The starting design is an antibody Fv modelled against a mostly helical surface of an HD domain-containing protein from Lachnospiraceae.

Target sequence: MGQVTYKEIKNLEEVNEYIRQGNEMLGALGFTDHSTEHALIVATKAGKILQKLNYGKRDIELAKIAGYLHDLGNCINSTDYAHLGALLAKDILKECGMNYTEIALVMNAIGSHDEKTGCAVNPISAALILADKTDVQTCGGSAWNAV

Starting design: VH: QVQLQQSDAELVKPGASVKISCKASGYTYTRYFIHWVKQKPEQGLEWIGYIVMYDGSTKYNEKFKGKATLTADKSSSTAYMQLNSLTSEDSAVYFCKMKSNGYWGQGTTLTVSS VL: DIVMTQSQKFMSTSLGNRVSVTCKASQNVLEWLAWFQQKPGQSPKTLIYSGTDRFSGVPDRFTGSGSGTDFTLTINNVQSEDLAEYFCQQHNNYPLTFGGGTKLEIK

Modelled complex:
């Protein structure tokens, strides 16, 4: 089975439609494309964090994927968007053929990224929290301690 | 090998309708979009719209609303574009493409001639 | 609608040279820009997507650069088969919009 890549995920029209619709539903931000810009920034930052810490190429890819997908839940609703986004990401990544171990890492990162409820437990989730500027103290330690 | 096979060239009279097909094969992701593009030699490329193969939902360029109707047959992986009330301005090469930035079909030449 | 402008309609070059085709968007399209090659009598072929990502099977002498509003397709070591028209297209906003094209001639 070929590995699912960040390039593939960021170019899925279904993904980009959900991100754009979520941005539109958040109301008066003014730019329909702001949410894809945020997704690109967070993906890039999450990947760079792990790259600078000498993590492997696949971990860097998974951090980029989690970063790009992290706000998917906004197209569903605003209250539990991190957890709903994690489930929506599972659906998409499974359709892409990603293996279940990697899906679980990405789901955990997305589901844990909300600064009020999130807890970084591995390098991918930690990189996402740091990249999304949600670097408040997480449950069980700082996100920096998880990297 | 992703392939998009379009139907043959059409020669039709003004006022008629035509239906162009685009059969897709060779993909693993089932929730793809098929886009349609019009090309005239002096007017360049224009995006007509898309259809989502999975559920048949569509989006149209406002310029082509009422002119083009996009449909799909999921079981045969075939997308269709119907063009109505044809005029000489509809004479062009029409392409289907997978994704907004992906593979292109070979094109279908439409000639509207009185 | 986002207007895509390719200010050079024609470009001439010699075999082995480097040539750059430019494309300007009327608004920020982030990285969501594709480049297509269309040879005479053929359908377009995707060269570059998302600004810099090379499509499958495209030689590495084709490179995309830029983001936001200013984009460049660079062709290194131009070959005779590169005689074609080159189009940019943004895929950030609907309707999707194309540049007017740049015809590359080889002396």
């Amino acid at each position: 089975m070929g590995q699912v890549t960040y390039k593939e995920i960021k170019n899925l029209e279904e993904v980009n439609e959900y991100i754009r619709q979520g941005n539109e539903m958040l109301g008066a931000l003014g730019f329909t494309d702001h949410s894809t810009e945020h997704a690109l920034i967070v993906a890039t930052k999450a990947g760079k964090i792990l790259q600078k810490l000498n993590y492997g190429k696949r971990d860097i890819e998974l951090a980029k994927i989690a970063g790009y997908l992290h706000d998917l839940g906004n197209c569903i609703n605003s209250t539990d968007y991190a957890h709903l986004g994690a489930l929506l990401a599972k659906d998409i990544l499974k359709e892409c053929g990603m293996n279940y171990t990697e899906i679980a890492l990405v789901m955990n990162a997305i589901g844990s990224h909300d600064e009020k409820t999130g807890c970084a437990v591995n390098p991918i989730s930690a990189a996402l929290i740091l990249a999304d500027k949600t670097d408040v103290q997480t449950c069980g330690g700082s996100a920096w301690n998880a990297v | 090998q992703v392939q998009l096979q379009q139907s043959d060239a059409e020669l039709v009279k003004p006022g008629a309708s035509v239906k162009i097909s685009c059969k897709a094969s060779g993909y693993t992701y089932t929730r793809y979009f098929i886009h349609w593009v019009k090309q005239k030699p002096e007017q360049g490329l224009e995006w007509i719209g898309y259809i989502v193969m999975y559920d048949g939902s569509t989006k149209y360029n406002e310029k082509f609303k009422g002119k083009a109707t996009l449909t799909a047959d999921k079981s045969s992986s075939t997308a269709y574009m119907q063009l109505n009330s044809l005029t000489s301005e509809d004479s062009a090469v029409y392409f289907c493409k997978m994704k907004s930035n992906g593979y292109w079909g070979q094109g279908t030449t439409l000639t509207v001639s009185s | 609608d986002i207007v895509m402008t390719q200010s050079q309609k024609f470009m001439s070059t010699s075999l082995g040279n480097r040539v750059s085709v430019t494309c300007k968007a009327s608004q920020n399209v982030l990285e969501w820009l594709a480049w297509f090659q269309q040879k005479p009598g053929q359908s377009p072929k995707t060269l570059i997507y998302s600004g810099t990502d090379r499509f499958s099977g495209v030689p590495d002498r084709f490179t995309g650069s830029g983001s936001g509003t200013d984009f460049t397709l660079t062709i290194n070591n131009v070959q005779s088969e590169d005689l074609a028209e080159y189009f940019c297209q943004q895929h950030n906003n609907y309707p999707l919009t194309f540049g007017g094209g740049t015809k590359l001639e080889i002396k």

Numbering is sequential along each chain. Heavy CDR-H1 faces target Glu13, Glu14, Asp91 and Glu95, while CDR-H3 meets target Asn11 and Glu13. The light chain reaches target Lys7, Lys10 and Arg20 and covers Leu40 and Tyr68. All structures, and all gains, losses and neutral effects described here, are computed rather than measured.

## Light D53E

Light Asp53 forms salt bridges with target Lys7 and Lys10. After D53E, predicted affinity is on a par with the parent sequence, the best design so far, which is retained. Glutamate bridges only to target Lys7, suggesting that the second bridge is dispensable.

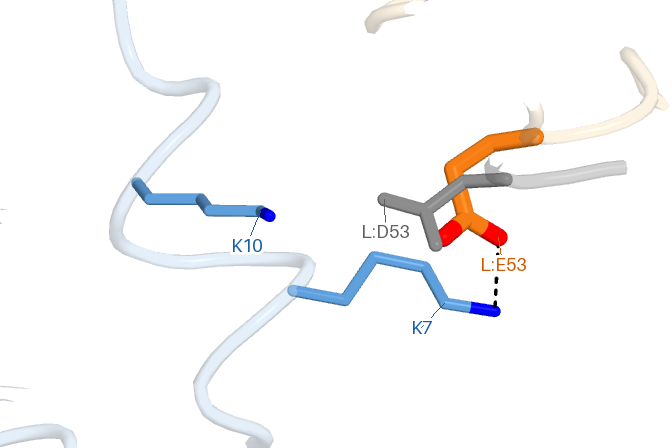
Light D53E beside target Lys7 and Lys10, with the old side chain gray, the new one orange and target residues blue. Only one of the repeated predictions is pictured each time, with dashes for its possible hydrogen bonds; some don't hold up in repeat predictions, and the text doesn't count them.

## Light D53W/N92I

These mutations replace the same aspartate and light Asn92, whose backbone hydrogen-bonds to target Arg20. Compared with the parent sequence, the binder shows a large predicted loss of affinity. It cannot be placed reliably, so lost charge pairing is only a possible explanation.

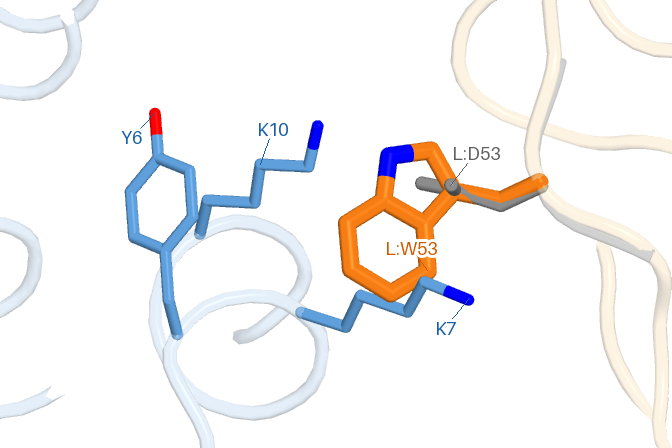
Light D53W laid onto the earlier design's pose, with target Tyr6, Lys7 and Lys10.

## Heavy T30K/S100A

Heavy Thr30 hydrogen-bonds to target Glu95 through side chain and backbone, and the heavy Ser100 backbone bonds to target Glu13. The variant gains predicted affinity and becomes the parent sequence. Both backbone bonds persist, heavy Lys30 lies against target Glu95, and heavy Phe33 gains contact with target Glu14. Lysine may suit this acidic patch, but neither mutation is tested alone.

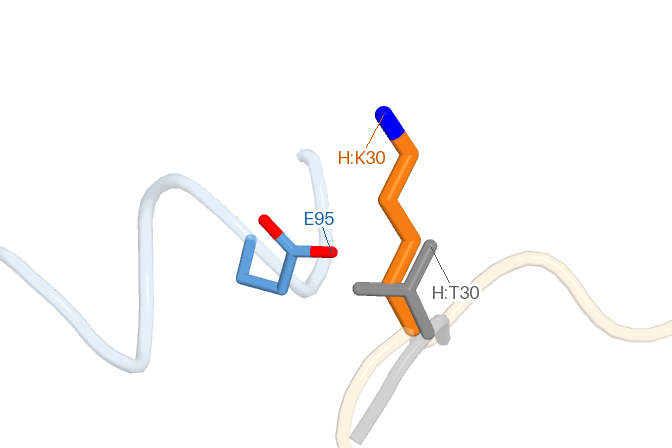
Heavy T30K with target Glu95.

## Heavy Y27G/Y29N

Heavy Tyr27 grazes target Leu12, while heavy Tyr29 rests against target Leu12, Glu95 and Cys96 and hydrogen-bonds to Glu14. After Y27G/Y29N, affinity is expected to fall sharply. Of these contacts, only that between heavy Asn29 and target Glu95 remains, so lost aromatic packing is a likely cause.

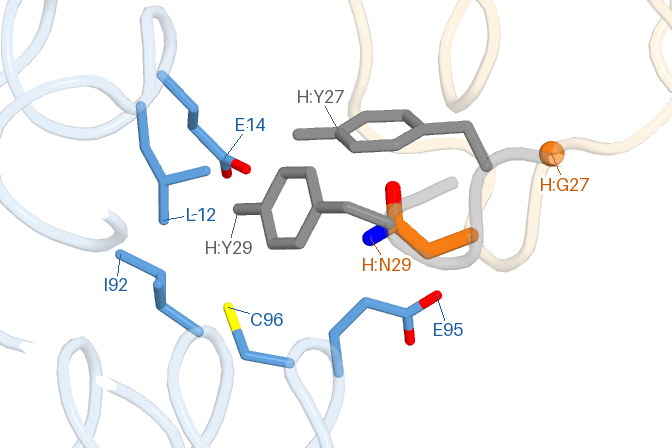
Heavy Y27G/Y29N with target Leu12, Glu14, Ile92, Glu95 and Cys96.

## Heavy Y27V/H35Q

Heavy Tyr27 now changes alongside heavy His35, which contacts and hydrogen-bonds to target Glu13. Relative to the parent sequence, computed affinity is much lower. Glutamine keeps the bond, but the binder shifts, breaking the bonds from heavy Ala100 and Asn101 to target Glu13 and Asn11. Either original ring may help position the loops.

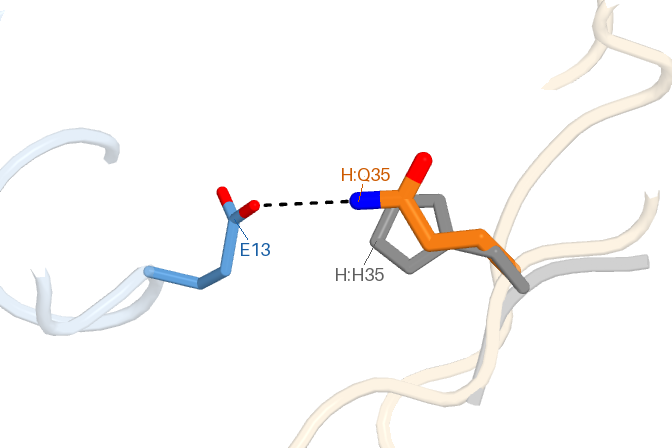
Heavy H35Q with target Glu13.

## Heavy Y29D

This mutation removes only the heavy Tyr29 ring from target Leu12, Glu95 and Cys96. The variant loses much of its predicted affinity. Aspartate sits near the like-charged target Glu95, and heavy Lys30 loses its backbone bond there. Repulsion and lost packing probably outweigh new hydrogen bonds elsewhere to target Glu17.

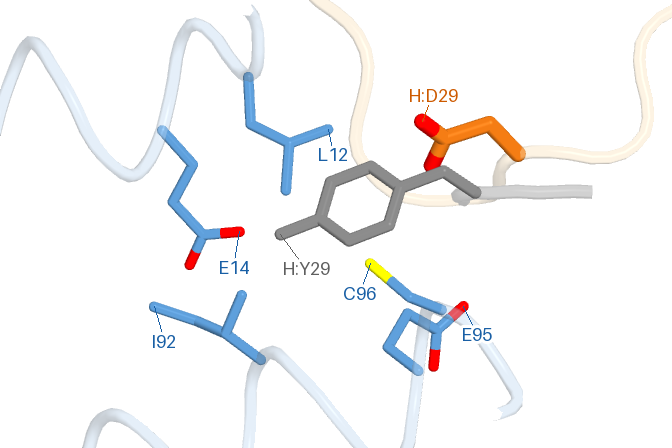
Heavy Y29D with target Leu12, Glu14, Ile92, Glu95 and Cys96.

## Light Y94I

Light Tyr94 only brushes target Glu17. After Y94I, modelled affinity is about level, and the parent sequence stays. Isoleucine makes no stable target contact, consistent with a peripheral position.

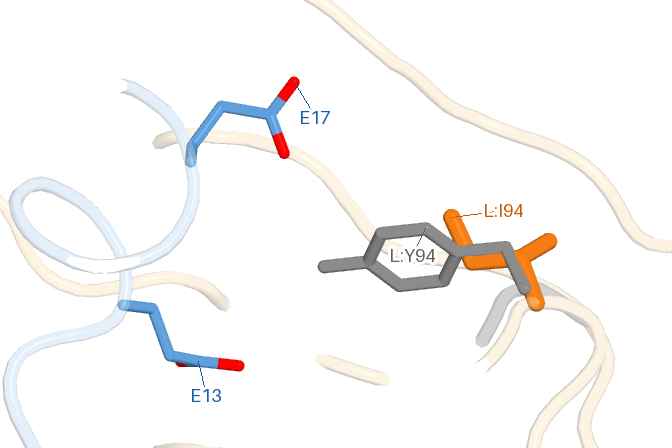
Light Y94I with target Glu13 and Glu17.

## Heavy R31I/K99R

Heavy Arg31 forms salt bridges with target Glu14 and Asp91, while heavy Lys99 skims target Asn11 and Glu13. Against the parent sequence, the binder shows a steep predicted loss of affinity. No dependable binding geometry emerges. Removing the bridges may be responsible, although K99R could contribute.

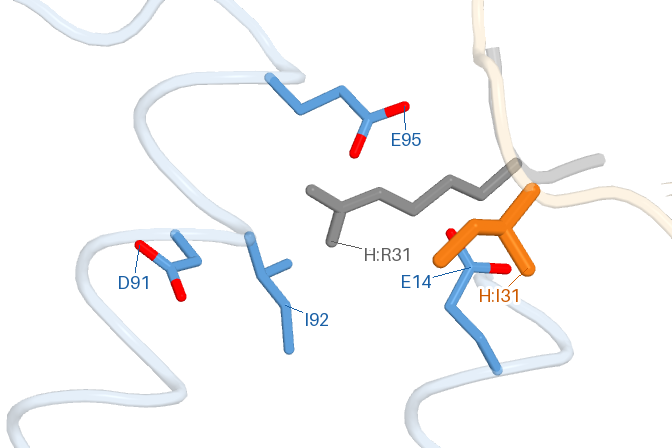
Heavy R31I with target Glu14, Asp91, Ile92 and Glu95.

## Heavy Y50F/light W32F

Heavy Tyr50 scarcely reaches target Glu17. Light Trp32 lies against target Lys10, Thr36, Leu40 and Tyr68 and hydrogen-bonds to Thr36. The variant loses predicted affinity. Heavy Phe50 has no stable contact, and light Phe32 retains only target Leu40. The indole's breadth and hydrogen-bond donor are plausibly missed.

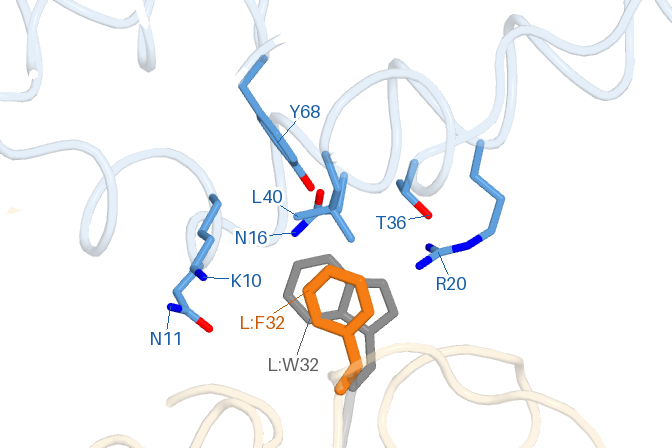
Light W32F with target residues including Lys10, Thr36, Leu40 and Tyr68.

## Heavy F33N

Heavy Phe33 sits against target Glu13 and Glu14. After F33N, affinity is expected to decline. Asparagine hydrogen-bonds to target Glu13 but loses Glu14, and the light chain's backbone bonds to target Arg20 disappear. The added polar bond apparently cannot replace the ring's packing.

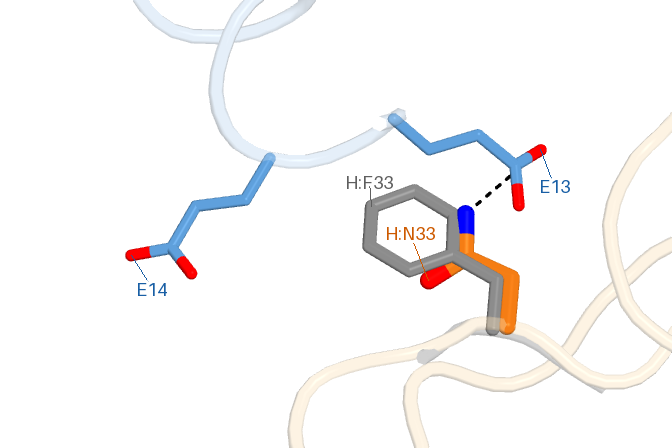
Heavy F33N with target Glu13 and Glu14.

## Light Y94H

Light Tyr94, in marginal contact with target Glu17, becomes histidine. Predicted affinity is essentially unchanged from the parent sequence, which is kept. Histidine makes the same glancing contact, again suggesting that this side chain contributes little.

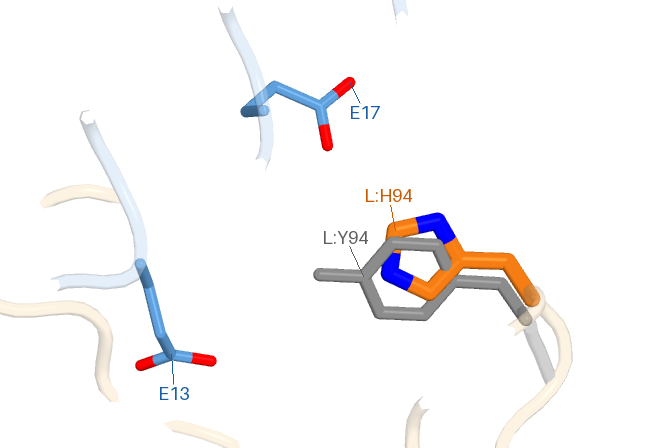
Light Y94H with target Glu13 and Glu17.

## Heavy K99R/light L30K

Heavy Lys99 lightly touches target Asn11 and Glu13, and light Leu30 rests against target Glu37. The variant suffers a large loss of computed affinity. Heavy Arg99 contacts target Glu13, and light Lys30 meets target Glu37 without a salt bridge. Losses elsewhere, including the bridge from light Asp53 to target Lys7, suggest wider disruption that cannot be assigned to either mutation.

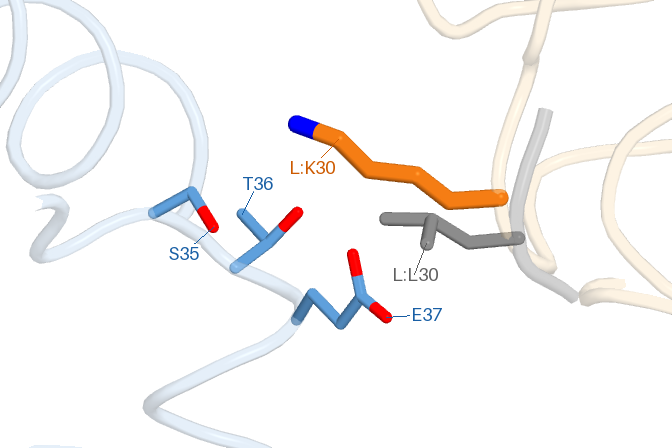
Light L30K with target Ser35, Thr36 and Glu37.

## Light S50D

Light Ser50, in CDR-L2, hydrogen-bonds to target Asn11. After S50D, the binder is predicted to gain affinity, and it becomes the parent sequence. Aspartate keeps that bond and adds a salt bridge to target Lys10, while heavy Lys99 gains a bond to the target Asn11 backbone. The benefit probably comes from adding complementary charge without sacrificing the existing interaction.

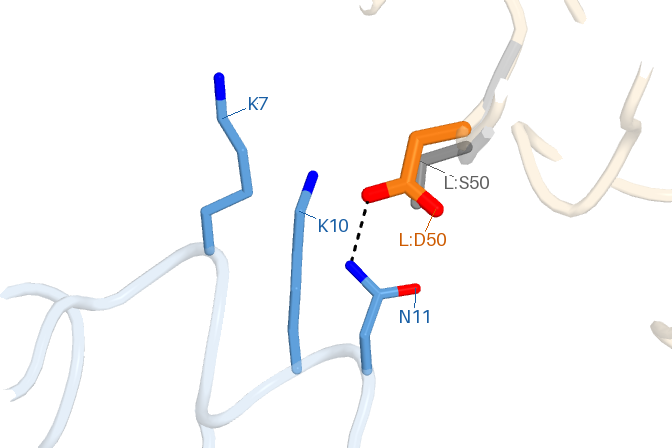
Light S50D with target Lys7, Lys10 and Asn11.

## Heavy K30A/light Y49E

Heavy Lys30 contacts target Glu95, and light Tyr49, a framework residue, lies against target Lys7 and Asn11. In comparison to the parent sequence, modelled affinity is far lower. Heavy Ala30 keeps only the backbone bond. Light Glu49 loses target Asn11 and bridges to Lys7, but light Asp53 loses its own bridge to that lysine. Packing thus seems to be surrendered for no net charge pairing.

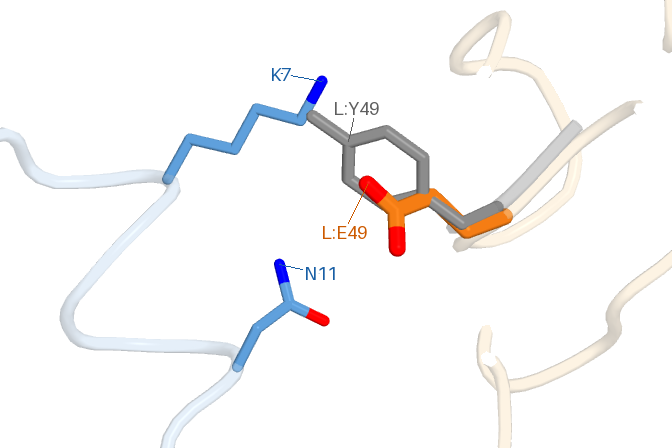
Light Y49E with target Lys7 and Asn11.

## Heavy R31Q/light L30V

Heavy Arg31 pairs with target Glu14 and Asp91, and light Leu30 touches target Glu37. The variant is predicted to bind much more weakly. Valine preserves its contact, whereas glutamine touches target Glu14 without either salt bridge, making the lost charge the likelier cause.

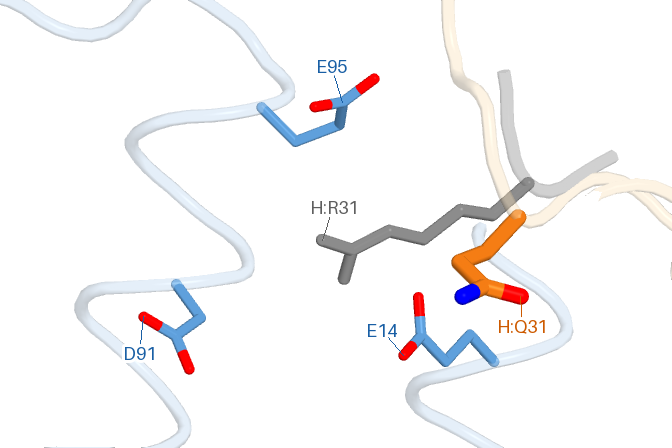
Heavy R31Q with target Glu14, Asp91 and Glu95.

## Light Y49K

Light Tyr49, against target Lys7 and Asn11, now changes alone. After Y49K, affinity is expected to drop. Lysine only grazes target Asn11, and heavy Lys99 loses its bond to that residue's backbone. The ring probably supplies a packing surface that a flexible, charged chain cannot.

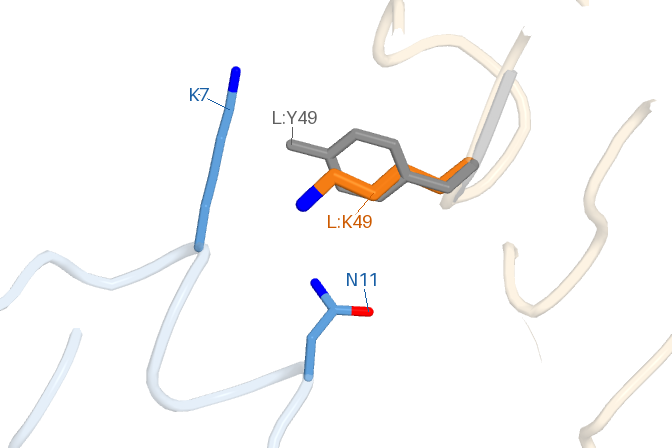
Light Y49K with target Lys7 and Asn11.

## Heavy R31N

This mutation isolates heavy Arg31, the partner of target Glu14 and Asp91. Compared with the parent sequence, the binder shows a large predicted loss of affinity. Asparagine contacts and hydrogen-bonds to target Glu14 but forms no salt bridge. Together with the isoleucine and glutamine variants, this points to a need for arginine's charge and reach.

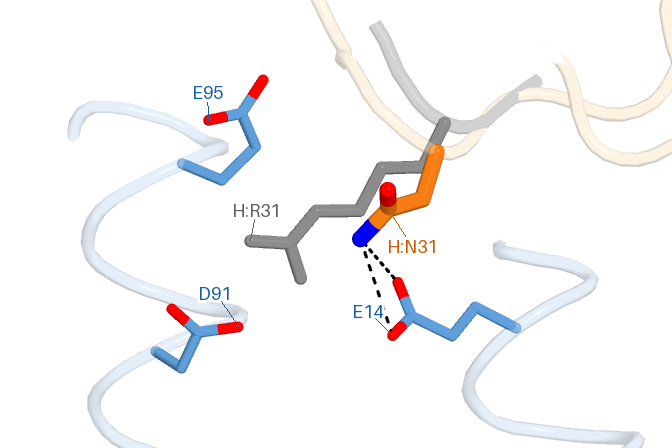
Heavy R31N with target Glu14, Asp91 and Glu95.

## Final design and target preferences

The best design carries heavy T30K/S100A and light S50D. Its predicted affinity is far above that of the starting design, and its interface is modelled with moderate confidence.

Final design: VH: QVQLQQSDAELVKPGASVKISCKASGYTYKRYFIHWVKQKPEQGLEWIGYIVMYDGSTKYNEKFKGKATLTADKSSSTAYMQLNSLTSEDSAVYFCKMKANGYWGQGTTLTVSS VL: DIVMTQSQKFMSTSLGNRVSVTCKASQNVLEWLAWFQQKPGQSPKTLIYDGTDRFSGVPDRFTGSGSGTDFTLTINNVQSEDLAEYFCQQHNNYPLTFGGGTKLEIK

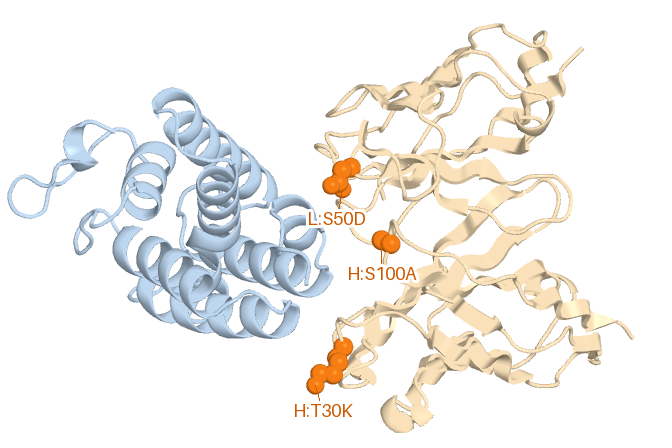
The final complex, with the target pale blue, the binder pale orange and side chains that differ from the start as orange spheres.

The predictions favor charge matched to each side of the site. Heavy position 31 calls for arginine against target Glu14 and Asp91, and light position 50 for aspartate against target Lys10 and Asn11. Either acidic residue serves at light position 53, beside target Lys7. Heavy Lys30 and Ala100 are supported as a pair.

They also favor keeping aromatic side chains at heavy Tyr29, heavy Phe33 and light Tyr49, with evidence from paired mutations for light Trp32 and heavy His35. Light position 94 tolerates both replacements tried. The changes to avoid are neutralizing heavy Arg31, placing an acid at heavy position 29 near target Glu95, and trading a well-seated ring for a polar side chain, even one that offers a new hydrogen bond or salt bridge.